The starting design is an antibody Fv set against a largely acidic loop and the neighboring helix of a Bola-like protein from Dothideomycetes.

Target: MVPRVQRCYATEEQTPVEPPDYLDERELKVFETIKRELHPLKLDVQDISGGCGSMYAIDVVSERFKGLPVIKQHRLVNKILGDQMKDWHGVQLKTKAP

Starting design: VH: QVQLQQSGAELVKPGASVKLSCKASGYTFKKIIMYWVKQRPGQGLEWIGEIYTEDDSTNFNEKFKSKATLTVDKSSSTAYMQLSSLTSEDSAVYYCTRGVLMKYWGQGTLVTVSA VL: DIQMTQSPASLSVSVGETVTITCRASENIDYSLAWYQQKQGKSPQLLVYAASDLVDGVPSRFSGSGSGTQYSLKINSLQSEDFGSYYCQHYSGTSRTFGGGTKLEIK

Predicted complex (target, then binder):
Amino acid sequence: MVPRVQRCYATEEQTPVEPPDYLDERELKVFETIKRELHPLKLDVQDISGGCGSMYAIDVVSERFKGLPVIKQHRLVNKILGDQMKDWHGVQLKTKAP
Amino acid sequence: QVQLQQSGAELVKPGASVKLSCKASGYTFKKIIMYWVKQRPGQGLEWIGEIYTEDDSTNFNEKFKSKATLTVDKSSSTAYMQLSSLTSEDSAVYYCTRGVLMKYWGQGTLVTVSA
Amino acid sequence: DIQMTQSPASLSVSVGETVTITCRASENIDYSLAWYQQKQGKSPQLLVYAASDLVDGVPSRFSGSGSGTQYSLKINSLQSEDFGSYYCQHYSGTSRTFGGGTKLEIK
């Protein structure tokens, strides 16, 4: 048998994003809501209010953004988050189509 | 790789207390929630409570609020649960687990309360 | 506190069959539901979170579904390694409750 170092190129298909285990309960809820609705290729959610749960940074890449200008991409995210944002003081959105 | 190593089995008398430990391997014992879960022989899983390693804040299942005390030692990356006033109802396997989704579990510690 | 009602309590089935386990919450948990597998003498293992998201490495024969108060775990084409106990758990808000469990046994 010829030994060879093999990379599994067939697995370059996008693995579904998983939440990191360090997300708090509020960050996790935001992460899961966006994941369910946008099926993102990349997703990062971070409370940037020092743990107060009132300001978030969200970085998301999704096929659902194709053909949309950035303002409509942001409107879609805002619609998806809905009532969760009611008590937020702000959100920093970074949205991108693949 | 996250690994949780729990302390060994305990055989204790009714009325005593026991302190169980759960040592995390790796650097990241900060800003994480540690959970404790009870399982009596042949029974299901029961959430006891949680402790946040950043500020030591706790939250308990009301059933266990007077039974269990949770602490952490950040310098040794170890979580502790003390069970007090032991009865036969406290005989169980106790697990520690890490993260809101409970993805990483310790191997469990058997506590047997016997006269 | 949110109660979780899991059914059935046990099932006796053969390899290759399809199994569905259900879990009902006493109030809306809005997809905050996980499924765990526990084999005899071992720690529980997370299979599904957010009602339908599989953990990496979990076989695709497992699937979760549901919303609101009603959730299910389905195992298609059961394998010999799938026997054991299954638990649902909600993580809505600051509390968590496990379902009573389902013991899956070889027929």
């Amino acid at each position: 048998m010829v030994p060879r170092v093999q990379r599994c190129y067939a697995t370059e298909e996008q693995t579904p994003v998983e939440p990191p285990d360090y997300l708090d309960e509020r960050e996790l809820k935001v992460f899961e809501t966006i994941k369910r609705e946008l099926h993102p290729l990349k997703l990062d959610v971070q409370d940037i209010s020092g743990g107060c749960g009132s300001m978030y940074a969200i970085d998301v890449v999704s096929e659902r953004f194709k053909g949309l200008p950035v303002i409509k991409q942001h409107r879609l995210v805002n619609k998806i988050l809905g009532d969760q944002m009611k008590d937020w003081h702000g959100v920093q959105l970074k949205t991108k189509a693949p | 790789q996250v690994q949780l190593q729990q302390s060994g089995a305990e055989l204790v008398k009714p009325g005593a207390s026991v302190k169980l430990s759960c040592k995390a391997s790796g650097y990241t014992f900060k800003k994480i929630i540690m959970y404790w879960v009870k399982q009596r022989p042949g029974q299901g899983l029961e959430w006891i409570g949680e402790i946040y390693t950043e500020d030591d804040s706790t939250n308990f299942n009301e059933k266990f609020k007077s039974k269990a005390t949770l602490t952490v030692d950040k310098s040794s990356s170890t979580a502790y649960m003390q069970l007090s006033s032991l009865t036969s109802e406290d005989s169980a396997v106790y697990y520690c687990t890490r993260g809101v989704l409970m993805k990483y579990w310790g191997q469990g510690t058997l506590v047997t309360v016997s006269a | 506190d949110i109660q979780m009602t899991q059914s059935p309590a046990s099932l006796s089935v053969s390899v290759g069959e399809t199994v569905t386990i259900t879990c009902r919450a006493s109030e809306n948990i809005d997809y905050s539901l996980a499924w765990y597998q526990q084999k005899q003498g071992k720690s529980p293992q997370l299979l599904v979170y957010a009602a339908s998201d599989l953990v990496d490495g979990v076989p695709s024969r497992f699937s979760g579904s549901g919303s609101g108060t009603q959730y299910s775990l389905k195992i298609n084409s059961l394998q010999s390694e799938d026997f054991g106990s299954y638990y649902c758990q909600h993580y809505s808000g600051t509390s968590r409750t496990f379902g009573g469990g389902t013991k899956l046994e070889i027929k």

Every structure and binding outcome here is predicted; none is measured. Numbering runs sequentially along each chain. Binder residues are marked VH or VL, and unmarked residues are the target's.

At the loop, VH R98 and VH K103 form salt bridges with D21 and E18, respectively, while VH I32 rests against D21 and Y22. VH V100 and VH L101 meet L28 on the helix. Farther along, VL Y91 hydrogen-bonds to E32, VL D30 pairs with K29, and VL D53 pairs with K35.

## VH V100D, VL Y91E

VH V100 lies against E25 and L28, while VL Y91 touches L28 and hydrogen-bonds to E32. Introducing VH V100D and VL Y91E is predicted to lower binding sharply. No reliable pose emerges. Carboxylates probably suit neither the nonpolar L28 nor the acids around it.

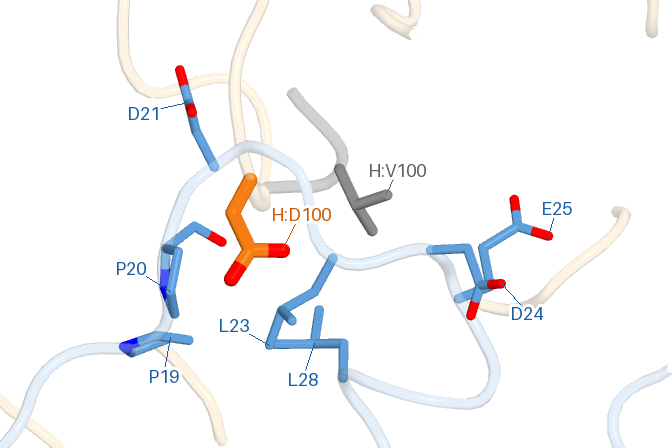
VH V100D is overlaid on the earlier pose near D21, E25 and L28, with the old side chain gray, the new one orange and target residues blue. Here and below, any dashes link polar atoms that lie close in one sampled model; the discussion ignores those that don't recur across predictions.

## VH I32L, VL Y91F

VH I32L reshapes a side chain touching D21 and Y22, and VL Y91F removes the hydroxyl beside E32. This mutant shows a large loss in computed affinity and cannot be placed with confidence. Losing the E32 hydrogen bond may matter, but neither substitution is tested alone.

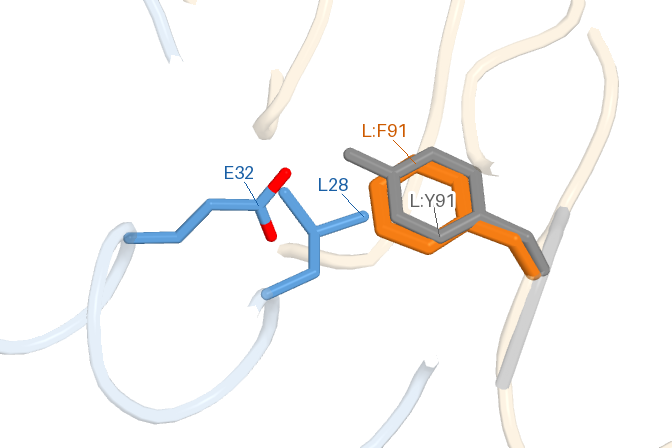
VL Y91F is overlaid on the earlier pose beside L28 and E32.

## VH R98N, VL Y31E, VL V55H

VH R98 pairs with D21, VL Y31 leans on R36, and VL V55 grazes E18. With VH R98N, VL Y31E and VL V55H, the modelled binder appears to bind far less tightly. Its placement is uncertain, and the loss of a positive partner for D21 is one plausible cause.

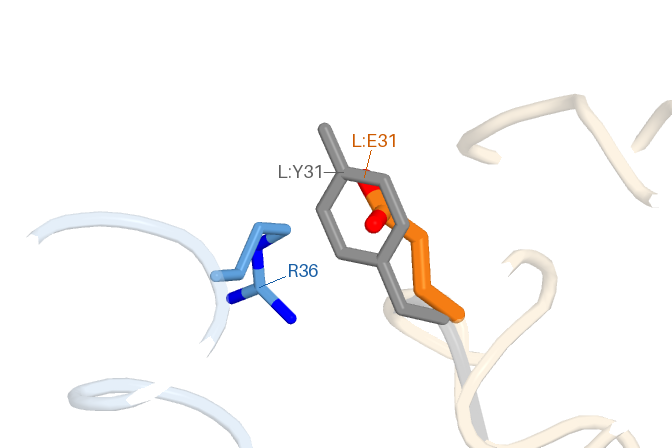
VL Y31E is overlaid on the earlier pose beside R36.

## VH R98K, VH K103R

VH R98K and VH K103R exchange the basic side chains paired with D21 and E18. Given both, the binder is expected to bind much worse. No dependable complex results. Charge is conserved, so the geometry of one or both side chains may matter in this setting.

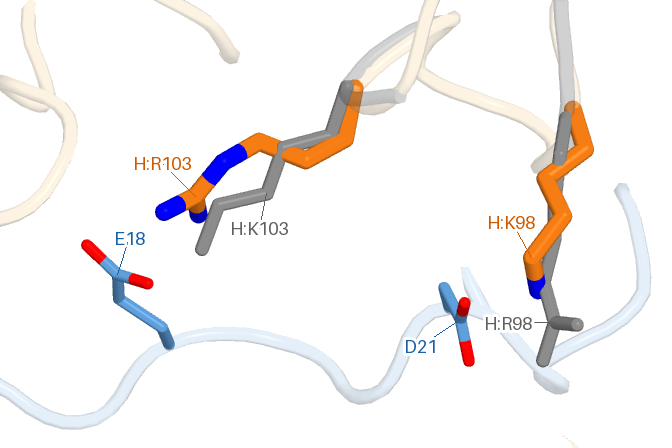
VH R98K and VH K103R are overlaid on the earlier pose near D21 and E18.

## VH V100F, VL Y31D, VL Y91S

VH V100F adds bulk at E25 and L28, VL Y31D removes the ring on R36, and VL Y91S removes the ring on L28 and E32. Swapping these in leaves a much weaker predicted binder, with no settled pose. Crowding and lost aromatic packing could both contribute.

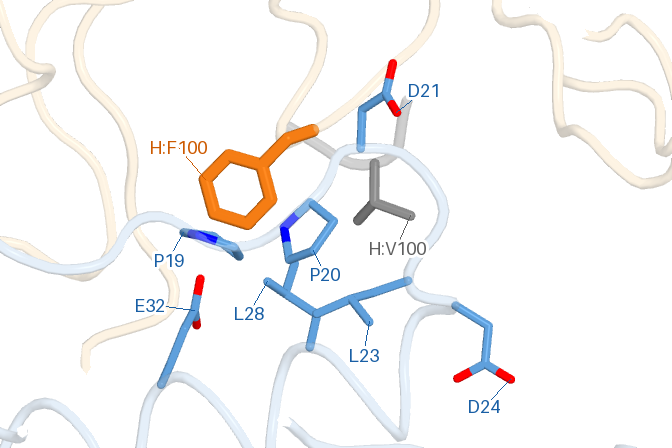
VH V100F is overlaid on the earlier pose near D21, L23 and L28.

## VH R98V, VL Y91E

VH R98V removes the charge paired with D21, and VL Y91E replaces the tyrosine on L28 and E32. Owing to the pair, the modelled complex weakens greatly. Its contacts cannot be assigned reliably, but both substitutions make the binder more negative near target acids, which is probably unfavorable.

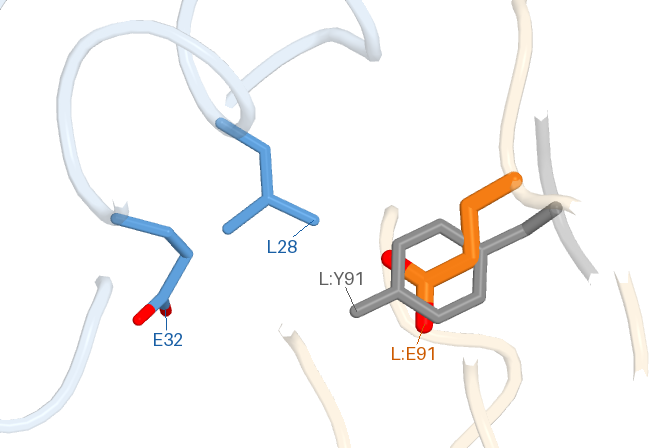
VL Y91E is shown with L28 and E32.

## VH D55N, VL S95T

Neither VH D55 nor VL S95 keeps a consistent contact with the target. Introducing VH D55N and VL S95T is predicted to raise binding, and this mutant replaces the start as the running best. The new residues make no lasting contact either, so contacts do not explain the gain. Shedding a negative charge may help against an acidic surface.

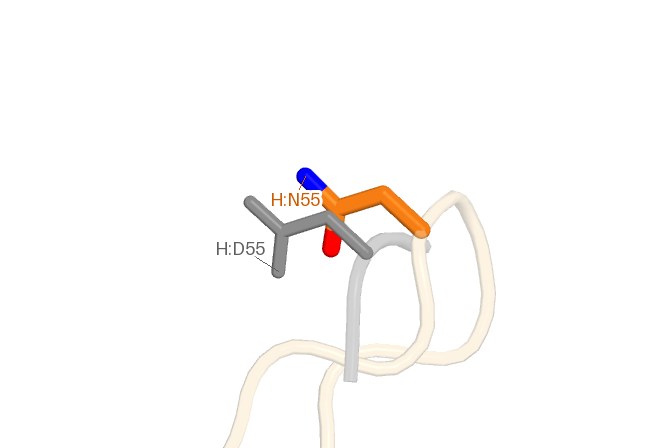
VH D55N is shown with no target residue near enough to draw.

## VH R98Y, VL Y31F, VL A50I

VH R98Y replaces the partner of D21, VL Y31F alters the ring on R36, and VL A50I enlarges a small residue against E32. The computed result is a large loss in affinity, with no trustworthy pose. A missing salt bridge or crowding at E32 could be responsible.

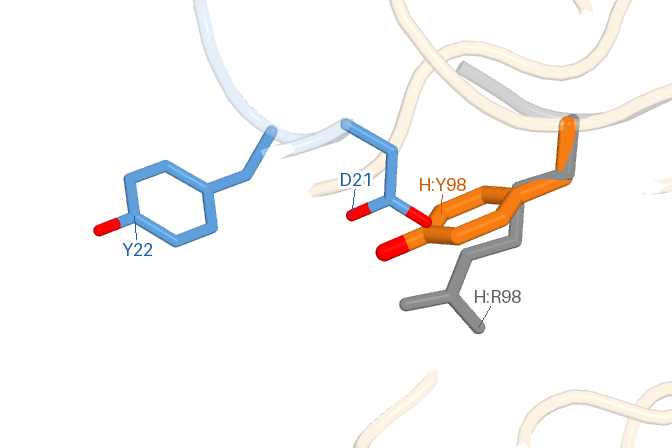
VH R98Y is overlaid on the earlier pose beside D21 and Y22.

## VH S57A, VL Y31N, VL V55A

VH S57 has no regular target contact, VL Y31 rests on R36, and VL V55 brushes E18. With VH S57A, VL Y31N and VL V55A, the modelled binder appears to bind less tightly.

VL A55 still brushes E18, but VL N31 hardly reaches R36. Elsewhere, the backbone hydrogen bond from VH V100 to D21 disappears, along with some packing at D21 and K35. Thinner coverage of R36 may be part of the cost.

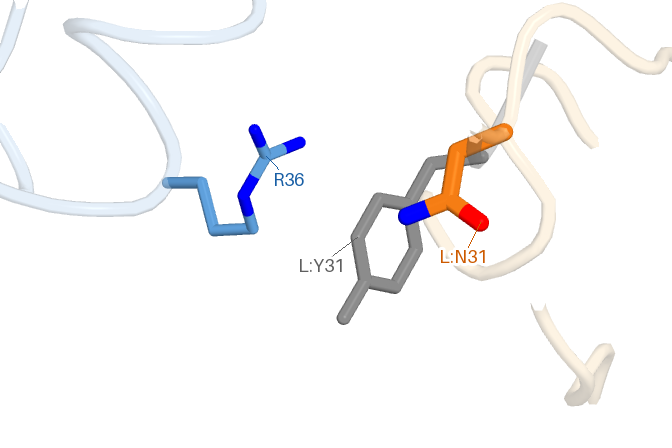
VL Y31N is shown with R36.

## VH Y35M, VL Y31E

VH Y35 lightly touches E25, and VL Y31 lies against R36. Given VH Y35M and VL Y31E, the binder is expected to bind far worse.

VL E31 does form a salt bridge with R36. However, VH M35 has no stable contact, and VH V100 loses its backbone bond to D21 and its packing against L23 and E25. The new charge pair apparently cannot offset those losses.

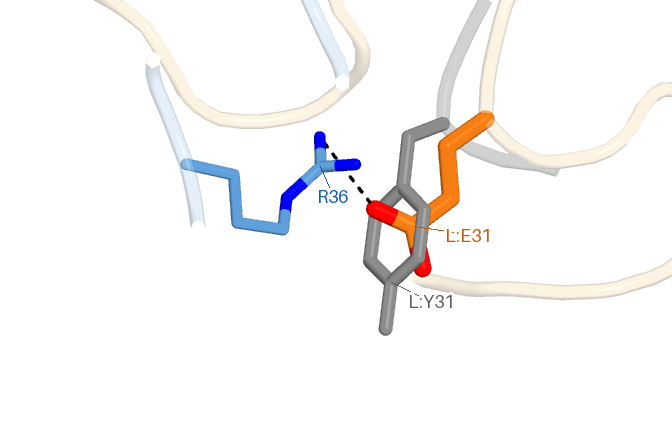
VL Y31E is shown with R36.

## VH V100Y, VL Y31R

In the running best, VH V100 nestles among L23, E25 and L28 and bonds backbone to backbone with D21, while VL Y31 covers R36. Swapping in VH V100Y and VL Y31R leaves a far weaker predicted binder.

VH Y100 keeps only the E25 and L28 contacts, and VL R31 presses a positive charge against R36. Poor fit at the loop and charge repulsion are both plausible causes.

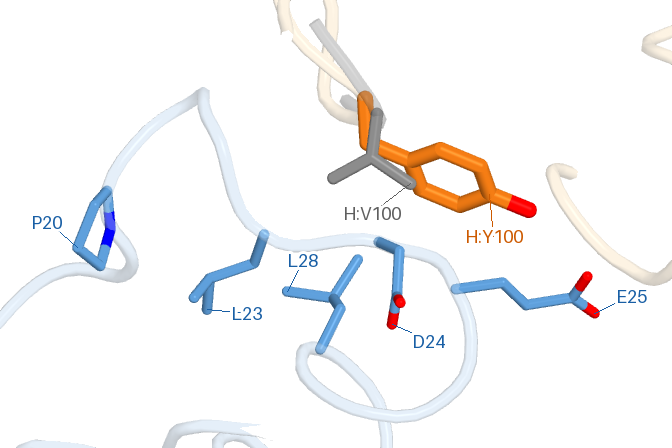
VH V100Y is shown with P20, L23, D24, E25 and L28.

## VH I33N, VH E54K

VH I33 just reaches E25, and VH E54 has no persistent contact. Owing to VH I33N and VH E54K, the modelled complex strengthens, and both join the running best.

VH N33 skims L23, D24 and E25, while VH K54 finds no regular partner. VH V100 gains packing on D24 but loses L23 and its bond to D21, and VH L101 leaves P19. These mixed changes do not explain the gain, which may come from a better overall charge match.

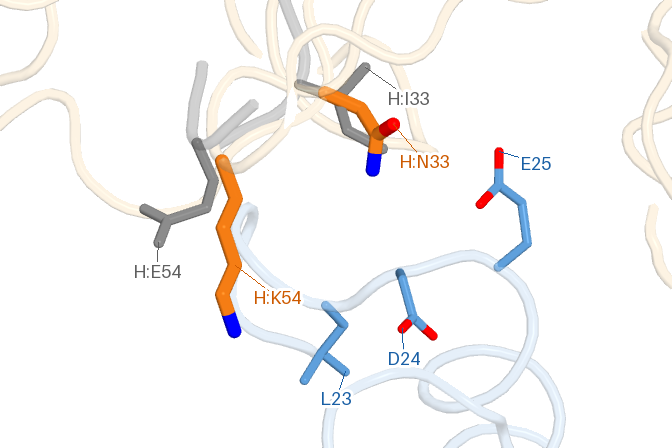
VH I33N and VH E54K are shown with L23, D24 and E25.

## VH Y52K, VH R98K, VL T94S

VH R98 pairs with D21, whereas VH Y52 and VL T94 hold no consistent contact. The mutant with VH Y52K, VH R98K and VL T94S shows a gain in computed affinity and becomes the running best.

VH K52 lies along D24 and forms a salt bridge with E25, VH K98 keeps the bridge to D21, and VL S94 remains unengaged. VH N33 now hydrogen-bonds to the backbone of D21, Y22 and L23, as VH I32 loses its packing. The new polar contacts likely help. Lysine at VH 98 is tolerated here, so its earlier poor showing may reflect VH K103R or the different background.

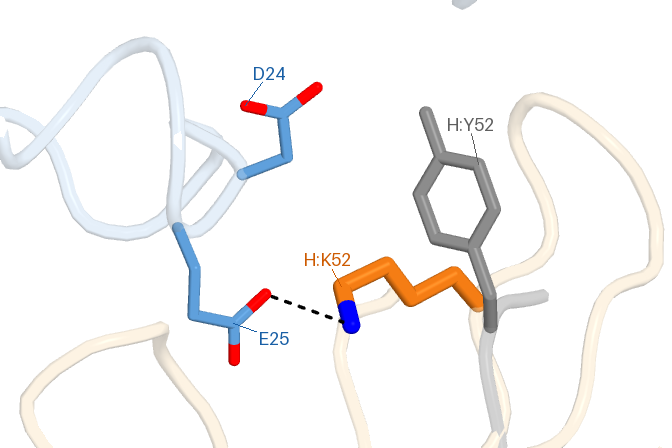
VH Y52K is shown with D24 and E25.

## VL V55M, VL Y91A

VL V55M changes a residue grazing E18, and VL Y91A removes the ring on L28 and E32. With both, the modelled binder appears to bind much less tightly.

VL M55 still grazes E18, but VL A91 falls out of contact. VH N33 loses its backbone bonds as VH I32 returns to the loop. The tyrosine may therefore help seat both chains.

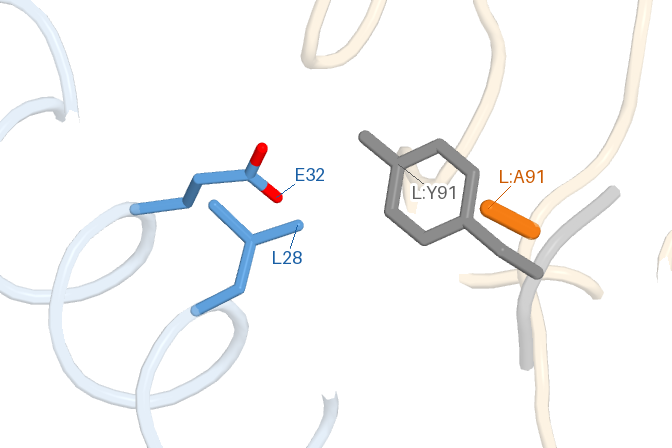
VL Y91A is shown with L28 and E32.

## VL D53N, VL Y91I

VL D53 pairs with K35, and VL Y91 holds L28 and E32. Given VL D53N and VL Y91I, the binder is expected to bind worse.

VL N53 only brushes K35, VL I91 meets E25 instead of L28 and E32, and VH N33 again loses its backbone bonds. Isoleucine seems to supply some packing without replacing the tyrosine, though the lost salt bridge may also count.

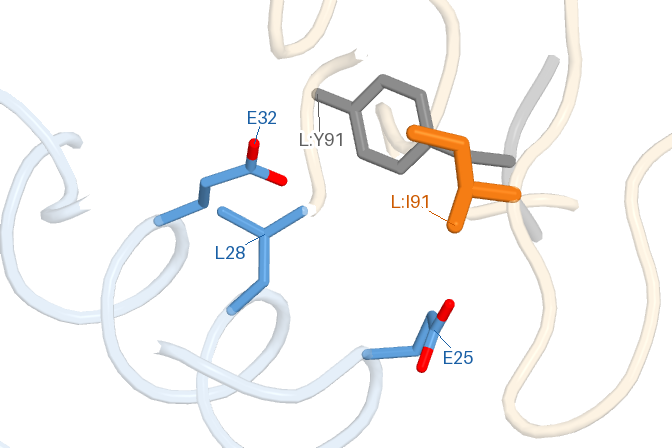
VL Y91I is shown with E25, L28 and E32.

## VH G99R, VL Y91L, VL R96K

VH G99 skims D21, VL Y91 sits on L28 and E32, and VL R96 pairs with E25. Swapping in VH G99R, VL Y91L and VL R96K leaves a much weaker predicted binder.

The pose moves. VL K96 keeps the salt bridge and VH R99 merely skims D21, while VL L91 loses contact and the VH N33 backbone bonds vanish. New VL hydrogen bonds to K29 and E18 apparently do not compensate.

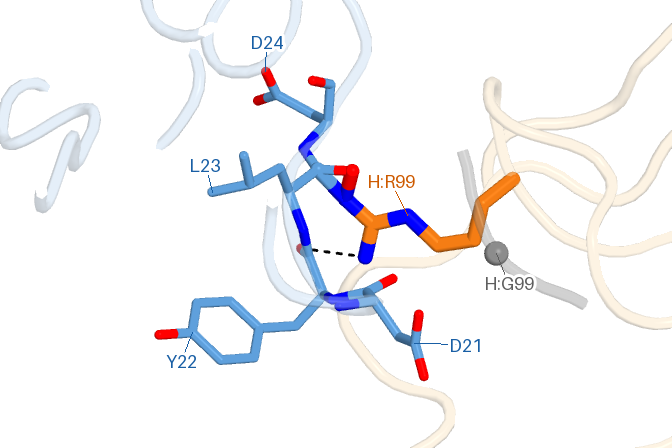
VH G99R is shown with D21, Y22, L23 and D24.

## The overall best

The best design carries VH I33N, VH Y52K, VH E54K, VH D55N, VH R98K, VL T94S and VL S95T. It is predicted to bind far better than the start, through a confidently modelled interface.

Final design: VH: QVQLQQSGAELVKPGASVKLSCKASGYTFKKINMYWVKQRPGQGLEWIGEIKTKNDSTNFNEKFKSKATLTVDKSSSTAYMQLSSLTSEDSAVYYCTKGVLMKYWGQGTLVTVSA VL: DIQMTQSPASLSVSVGETVTITCRASENIDYSLAWYQQKQGKSPQLLVYAASDLVDGVPSRFSGSGSGTQYSLKINSLQSEDFGSYYCQHYSGSTRTFGGGTKLEIK

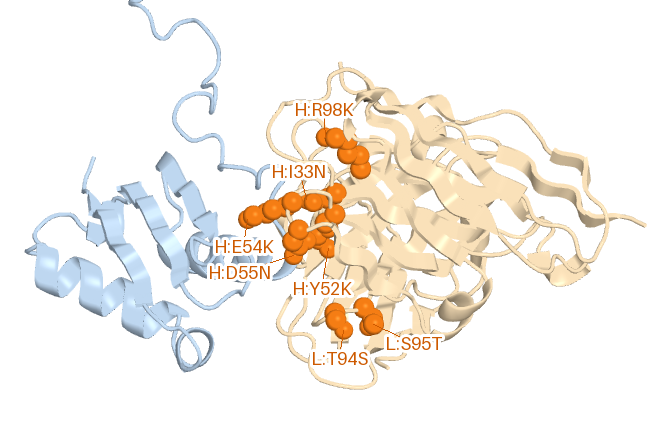
The whole final complex shows the target in pale blue and the binder in pale orange, with side chains that differ from the start as orange spheres.

## What the target wants

The predictions favor positive side chains facing the target's acidic stretch. In the final complex, VH K103 pairs with E18, VH K98 with D21, VH K52 and VL R96 with E25, and VH K54 with E27. A small polar residue, VH N33, bonds to the loop backbone, and VH Y35 bonds to E25. Aliphatic VH V100 and VH L101 cover L28.

Along the helix, the predictions favor tyrosine at VL 91, for packing and the E32 hydrogen bond, and at VL 31 against R36. Every mutant altering either fares worse in the models, though always alongside other substitutions. Acids suit VL 30 and VL 53, opposite K29 and K35.

The same results argue against an acidic or aromatic residue at VH 100, an uncharged one at VH 98, and trading established packing for a new salt bridge.